User: The target is non-structural maintenance of chromosomes element 1 homolog, from leotiomyceta.

Target sequence: MENAPEQYDDTNRAFLQALLARGTLNLEEGKDLLAHIFTVQDDGRVTSADDVTKDDLNSYISKAAEALSPFDYEIRSMRHQRTNEQIWALVNSTSDPLTQIATTFTTEEMFYIKRLLDSMFESYNTKGKEVMAITSTQAIHSSVIGGSGRQSIGEADMQTIDNGVRKSEAEKVLEGLVAQGWFERSDRGYYSLSPRAILELRSWLVDTYNDSDDPDEWQRIKNCEACKGIITVGMRCSRRDCNVRLHKICQPAYFRSRPNQNCPKCETEWDGEHYVGERAVTSTEDNLREKRRSGASSQRRRAPVDEGEEGEEGEEEGEE

Starting minibinder: MKEVKEFLKRLESAPREERVEVIKEFAKEFKGLFNLRALYVFFTYLTPEEEKEVVEFIKEIKKQ

Structure prediction before any mutation:
């Protein structure tokens, strides 16, 4: 068996075909897939998913990546920032990052998707609140170009006009983005980028939404201090101008290996109460509900009049 | 895109002996840029020998 490079065989081809059909795999899916392939190969023995190691899966992924490299495809991975689940995705390294999303959407739908991304990473991603997630109401509001919001693109392409999309069309686009694995919808009803979308779009996100080379200036798109991946869910330094962020899943190990729980850049205490992601909004809503409940339960002693003064509309309303 | 749909139609309707040439024409027209659906068809419909031939062709057109 030494005379031929038999490392790539029919089992590798079957794995590659299944990966291409799916676009992504998590660890459980990868083990189940290989167990099935190995069972078919070994007529007399069933291989269970528990018999497949992560090293087996990594070997098959590596061979798949070699087979795909002539087509400028890579296999990238990250951990899901909420669940810590490892995800592998097929990514084209040379095409425009939005091209993979565009394969199933019309031009008007792609304009809408761009507005959804702008909503996630500009409107709802500010120095005060780094949400990077939007509700269905906020997403539907992006379907309409406000007022006389129809615009001709400049003189370069006067025939490409963004007319917006109807509410029913916007709902279908959102459903399609979730079904195809580009967006995720949380239990609280927030849409955000999936790991597949983050891996596909990561350089595009930085190029599009970060506009300063000053490392001390606040940046819209940041990387986790621990793992260096783009952060959309986690914790931030309590100083508003500090760019240090940690994924929720990375934070425990990061501080376990360090002498204190201070920000590595500005040395401010890291209290774990400043959120990135939908919790940047939902934690505030929860705190306000708790304050009203406490005020109501203490009415015997005094009226909860002071709560009204913190109801100023400024920053929170301006950012919605 | 509509170009990928046309490619799939041509490939599915082509005689088996013409599949490699249809894929080479597609690769040349799009400079070797395949989406995932086209790659799935490529790796499913071709034999390992035919795949090798097309891969070598793609490498040649990318030597620019």
């Amino acid at each position: 068996m030494e005379n031929a490079p038999e490392q790539y065989d029919d089992t590798n081809r079957a794995f590659l075909q299944a990966l291409l059909a799916r676009g992504t795999l998590n660890l459980e899916e990868g083990k189940d897939l290989l167990a099935h392939i190995f069972t078919v190969q070994d007529d007399g023995r069933v291989t269970s998913a528990d018999d497949v190691t992560k090293d087996d899966l990594n070997s098959y992924i590596s061979k798949a990546a070699e087979a795909l490299s002539p087509f400028d495809y890579e296999i990238r991975s990250m951990r899901h920032q909420r669940t810590n689940e490892q995800i592998w995705a097929l990514v084209n390294s040379t095409s425009d990052p939005l091209t993979q999303i565009a394969t199933t959407f019309t031009t008007e739908e792609m304009f809408y998707i761009k507005r959804l991304l702008d909503s996630m990473f500009e409107s709802y991603n500010t120095k005060g609140k780094e949400v990077m997630a939007i509700t269905s109401t906020q997403a539907i509001h992006s379907s309409v170009i406000g007022g006389s919001g129809r615009q001709s693109i400049g003189e370069a392409d006067m025939q490409t006009i963004d007319n917006g999309v109807r509410k029913s069309e916007a709902e279908k686009v959102l459903e399609g983005l979730v079904a195809q694995g580009w967006f995720e919808r949380s239990d609280r009803g927030y849409y955000s980028l999936s790991p597949r979308a983050i891996l596909e779009l990561r350089s595009w996100l930085v190029d599009t939404y970060n506009d300063s080379d000053d490392p001390d200036e606040w940046q819209r798109i940041k990387n986790c201090e621990a793992c260096k991946g783009i952060i959309t869910v986690g914790m931030r330094c309590s100083r508003r101008d500090c760019n240090v962020r940690l994924h929720k899943i990375c934070q425990p190990a990061y501080f376990r290996s360090r002498p204190n729980q201070n920000c590595p850049k500005c040395e401010t205490e890291w209290d774990g109460e400043h959120y990135v992601g939908e919790r940047a909004v939902t934690s505030t809503e929860d705190n306000l509900r708790e304050k009203r409940r406490s005020g109501a339960s203490s009415q015997r002693r005094r009226a909860p009049v002071d709560e009204g003064e913190e109801g100023e509309e400024g920053e929170e309303e301006g950012e919605e | 895109m509509k170009e990928v749909k046309e490619f799939l139609k041509r490939l599915e309707s082509a005689p088996r002996e013409e599949r490699v040439e249809v894929i080479k024409e597609f690769a040349k027209e799009f400079k070797g840029l395949f989406n995932l659906r086209a790659l799935y068809v490529f790796f499913t419909y071709l034999t390992p020998e035919e795949e090798k031939e097309v891969v070598e062709f793609i490498k040649e057109i990318k030597k620019q």

All structures and outcomes here come from computation, not from laboratory measurement. What does F42->W/E51->R do to the binder in the first trial?

Expert: It underperforms the starting design in silico by a wide margin. Binder F42 originally rests against target F71, and binder E51 forms a salt bridge with target R13. The mutant cannot be placed reliably on the target. Tryptophan may be too bulky, and arginine may repel R13, but their effects cannot be separated. The starting sequence remains the working design.

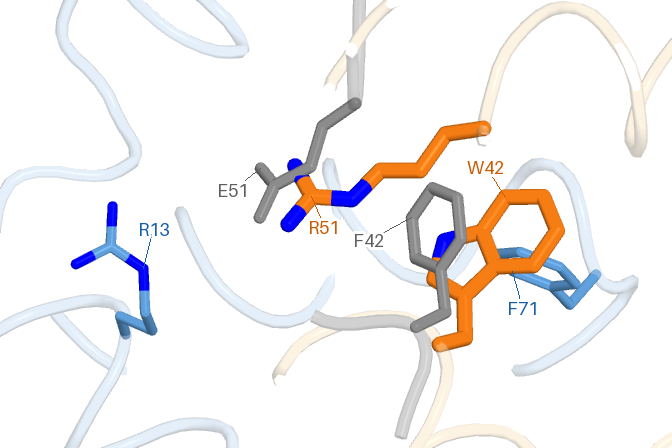
F42->W/E51->R beside target R13 and F71, with old side chains in gray, new ones in orange and target residues in blue. Each close-up shows one of several predicted models, with close polar atoms joined by dashes; the text goes by what most predictions agree on, which may be fewer bonds.

User: What about L36->I?

Expert: It performs about the same in silico, so L36 stays. From helix 3, this leucine contacts target Y73 and L90. Isoleucine keeps both and also reaches target L20, suggesting that either aliphatic shape suits this hydrophobic patch.

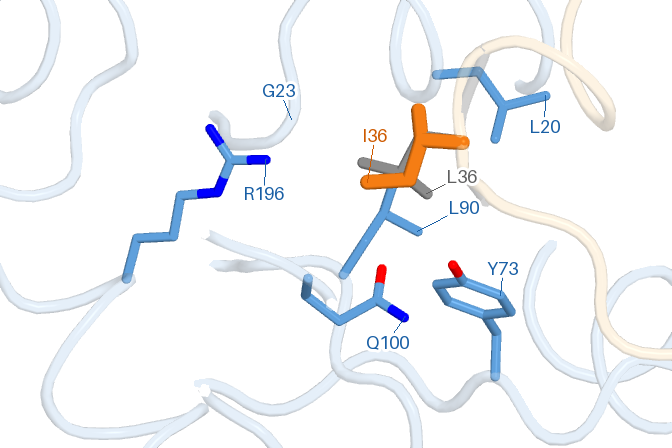
L36->I with target L20, Y73, L90 and R196.

User: How does F34->L fare?

Expert: It is predicted to bind more tightly and becomes the working design. In the binder's loop, F34 lies against target F71 and makes a backbone hydrogen bond to target Y73, whereas leucine only grazes that area. Its neighbors may compensate: binder L33 now meets F71, and binder N35 gains hydrogen bonds to target Y73 and T103.

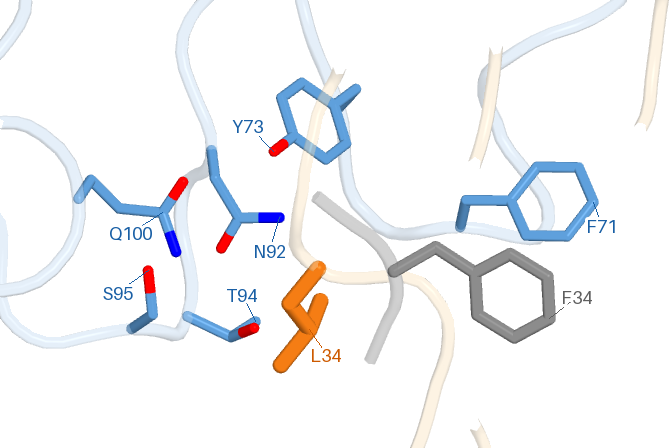
F34->L near target F71, Y73, N92, S95 and Q100.

User: And F43->M?

Expert: Predicted binding is much weaker, and F43 is retained. In the working design, this helix 3 ring touches target L16, L20, A67, L68 and F71. Methionine keeps only L20 of these, and the backbone hydrogen bond moves from target R13 to Q17. A slim, flexible chain probably cannot fill the hydrophobic space that the ring occupies.

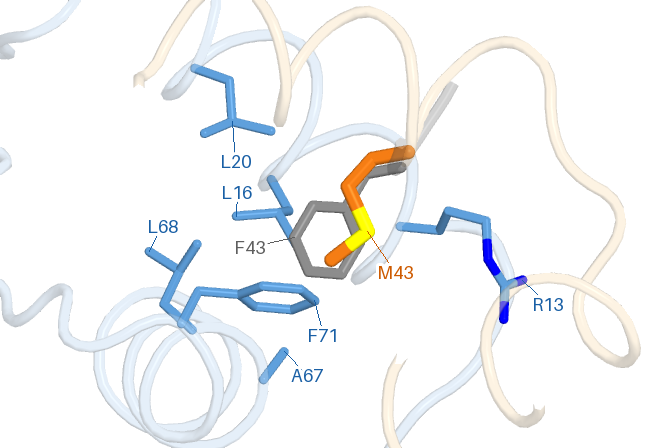
F43->M among target L16, L20, A67, L68 and F71.

User: What happens with K5->L/L36->F?

Expert: The pair greatly underperforms the working design in silico and is dropped. Binder K5, in helix 1, contacts target T104, while leucine there only brushes T103. Binder F36 keeps the contacts with target Y73 and L90, but binder Y40 loses target L20. The larger ring might disturb how helix 3 sits, though these modest changes do not clearly explain the loss or single out either mutation.

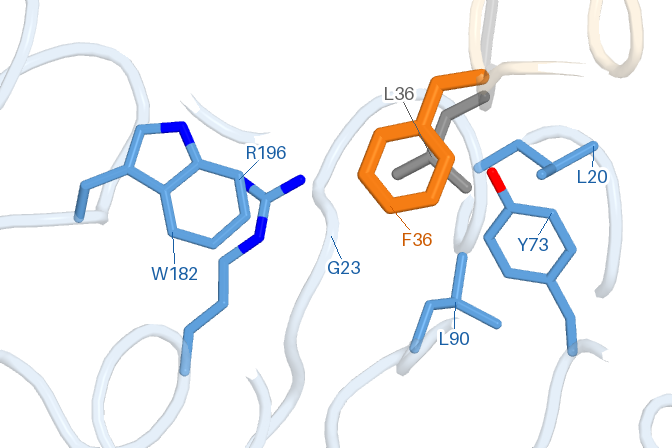
L36->F with target L20, Y73, L90, W182 and R196.

User: What does Y40->T do?

Expert: It is predicted to bind more weakly, so Y40 stays. The tyrosine extends from helix 3 across target Q17, L20 and A21. Threonine hardly reaches L20 and is probably too short to cover this stretch of target helix. Binder N35 also loses its hydrogen bonds to target Y73 and T103.

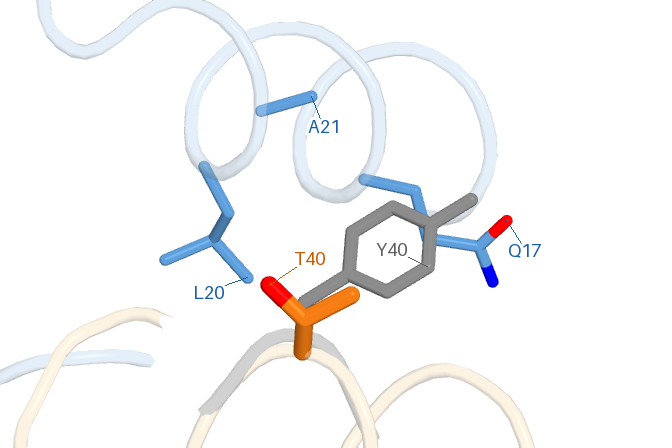
Y40->T facing target Q17, L20 and A21.

User: How about V4->Q/F43->L?

Expert: This trial underperforms heavily in silico, and neither mutation is kept. At binder position 4, glutamine touches target T103 just as valine does. At 43, leucine holds target L16 and L20 but gives up A67, L68 and F71. That echoes the methionine result and suggests a need for the broad ring, although Q4 may contribute to the loss.

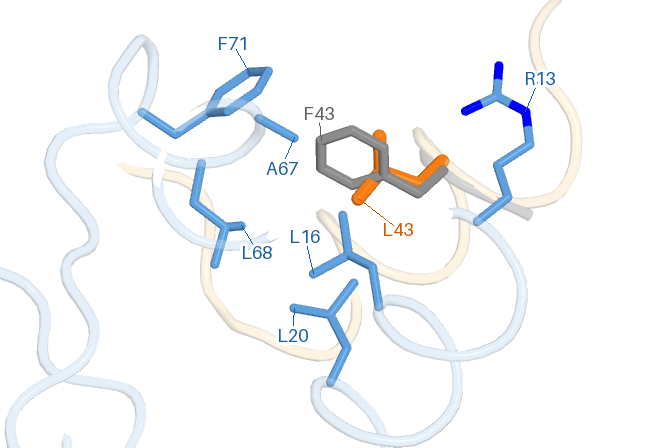
F43->L among target L16, L20, A67, L68 and F71.

User: What comes of K31->L/L34->F?

Expert: It is predicted to bind far more tightly and becomes the working design. Binder K31, in helix 2, has no stable target contact, whereas leucine settles against target F71. The restored F34 also meets F71, and its backbone hydrogen-bonds to target Y73 and Q100. Binder L33 releases F71 and N35 releases Y73, while binder M1 engages target A102 and T103.

Because position 34 reverts, this design differs from the start only by K31->L, and it far outperforms the start in silico too. That comparison isolates the leucine, which probably helps by burying more of the F71 ring.

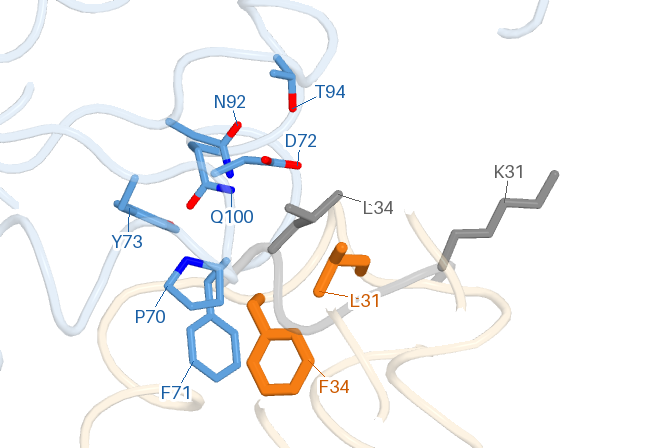
K31->L/L34->F with target P70, F71, Y73 and Q100.

User: What is the effect of L39->T?

Expert: Modelled binding is far weaker, so L39 remains. This helix 3 leucine bridges target L20, F71 and Y73, while threonine reaches only L20. A short, polar side chain likely leaves a gap in the hydrophobic center. Binder M1 also loses its hold on target A102 and T103.

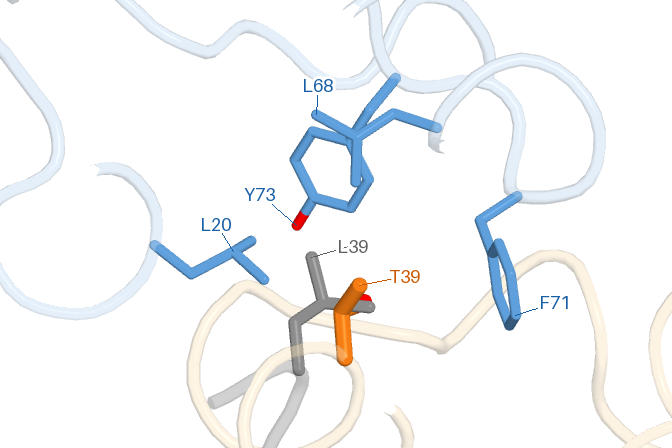
L39->T with target L20, L68, F71 and Y73.

User: And I58->A?

Expert: It underperforms sharply in silico and is set aside. From helix 4, I58 covers target P70 and F71, but alanine retains only F71. Binder M1 loses target A102, and binder V4 loses T103. New contacts, including binder K59 with target P70 and binder K62 with the backbone of target S69, apparently cannot replace the lost packing.

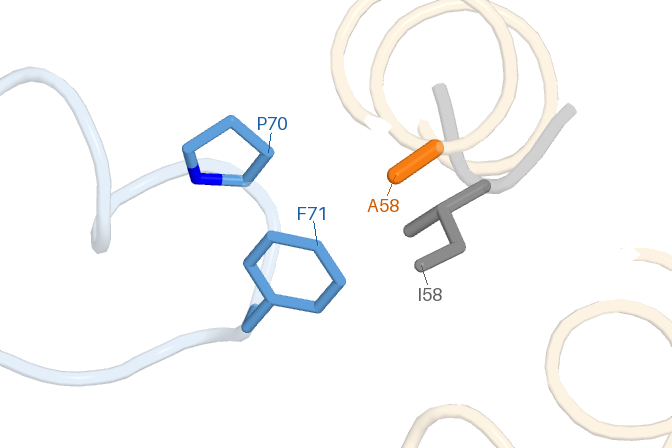
I58->A beside target P70 and F71.

User: How does L33->M/Y40->F turn out?

Expert: The mutant is predicted to bind much more weakly, leaving the working design unchanged. Binder L33 only skims target T99 and T103, whereas methionine contacts Y73. The ring at binder position 40 leaves target Q17, L20 and A21 for L16, A67 and F71. The whole binder shifts, and its M1 loses target A102 and T103. The new contacts seem to reflect a less favorable placement, which either mutation could cause.

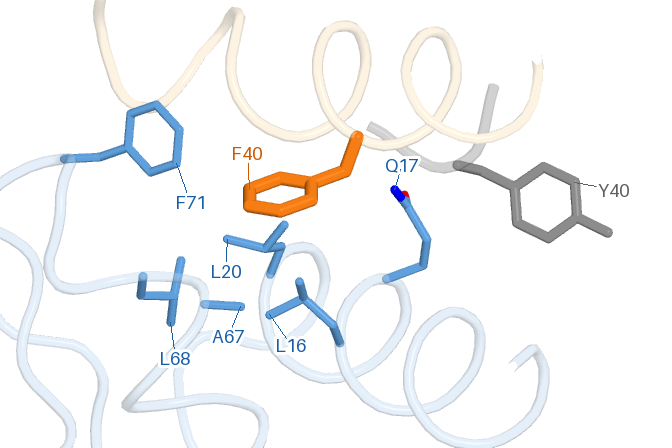
Y40->F near target L16, L20, A67 and F71, with the old binder laid onto the new pose.

User: What about N35->H?

Expert: It underperforms by a large margin in silico, so N35 stays. This loop asparagine both touches target T103 and hydrogen-bonds to it. Histidine keeps the contact without the bond, and the backbone bonds from binder M1 to target A102 and binder G32 to target Q100 disappear too. The compact amide probably offers a geometry that the ring cannot match.

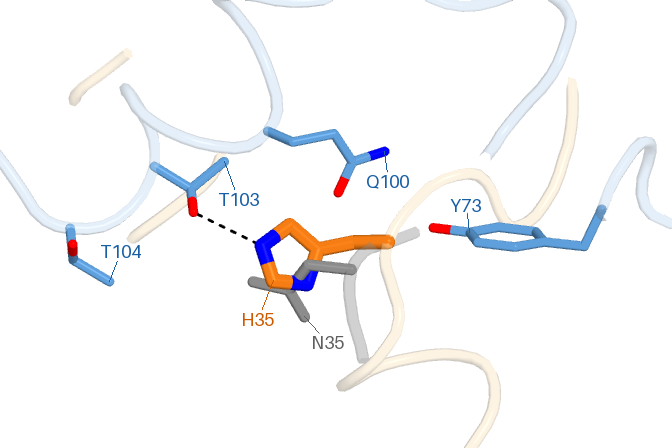
N35->H with target Y73, Q100, T103 and T104.

User: What does M1->S/I58->V do?

Expert: Binding is expected to be far weaker, and the pair is discarded. Binder M1 makes backbone-to-backbone hydrogen bonds with target A102, T103 and F105 and nestles against A102 and T103. Serine makes no lasting contact, so the methionine side chain may help hold that backbone in place. Binder V58, like alanine earlier, keeps target F71 but loses P70. The binder also shifts, and the loss cannot be assigned to one mutation.

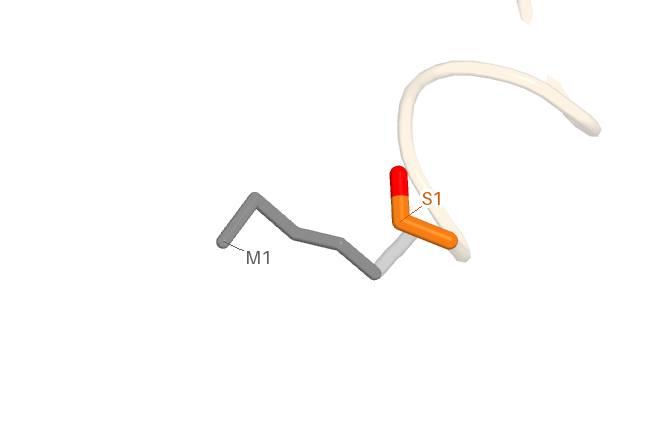
M1->S with the old binder laid onto the new pose and no target residue close enough to draw.

User: And F34->Y?

Expert: It greatly underperforms in silico, and F34 is kept. Tyrosine still touches target F71 but lacks the backbone hydrogen bonds to target Y73 and Q100. The binder moves, and its M1 comes away from target A102 and T103. Since leucine is accepted here in an earlier design, the difficulty may be the extra length or polarity of the hydroxyl.

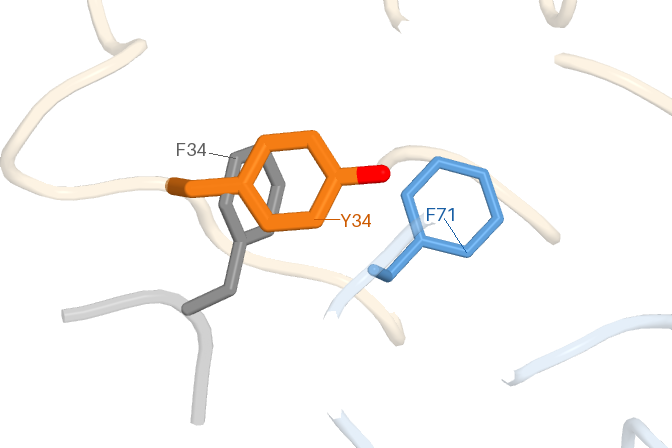
F34->Y beside target F71.

User: Which design is best overall, and what does this target want from a binder?

Expert: The best is the starting design with K31->L alone, which is predicted to bind far more tightly than the original.

Final sequence: MKEVKEFLKRLESAPREERVEVIKEFAKEFLGLFNLRALYVFFTYLTPEEEKEVVEFIKEIKKQ

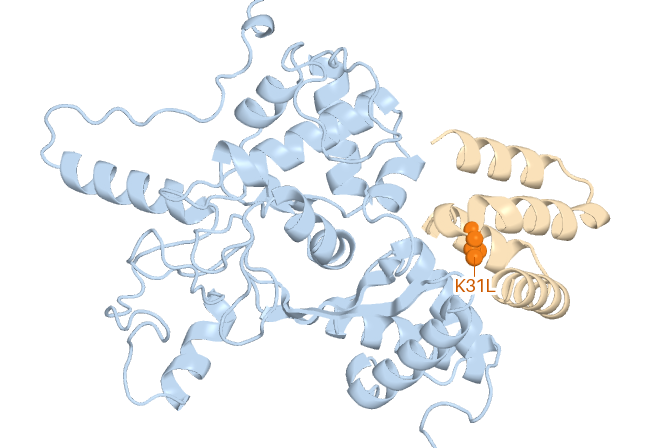
The final complex, with the target in pale blue, the binder in pale orange and the K31->L side chain as orange spheres.

The predictions favor a hydrophobic enclosure around target F71, built from binder L31, F34, L39, F42, F43 and I58. They prefer leucine at 31 and 39, phenylalanine at 43, and an isoleucine at 58 that also reaches target P70. Binder position 36 accepts leucine or isoleucine, and tyrosine at 40 covers target Q17, L20 and A21. Binder position 34 suits a nonpolar residue: leucine outperforms phenylalanine in silico alongside K31, but is untested alongside L31.

Around this core, the favored model keeps binder M1 against target A102 and T103, binder N35 hydrogen-bonded to T103, and a salt bridge from binder K62 to target D72, though no trial mutates K62. The predictions argue against shrinking binder positions 39, 40 or 58, removing the ring at 43, or placing tyrosine at 34 or histidine at 35. Larger rings at 36 and 42 and a charge reversal at 51 also warrant caution, although that evidence comes only from paired mutations.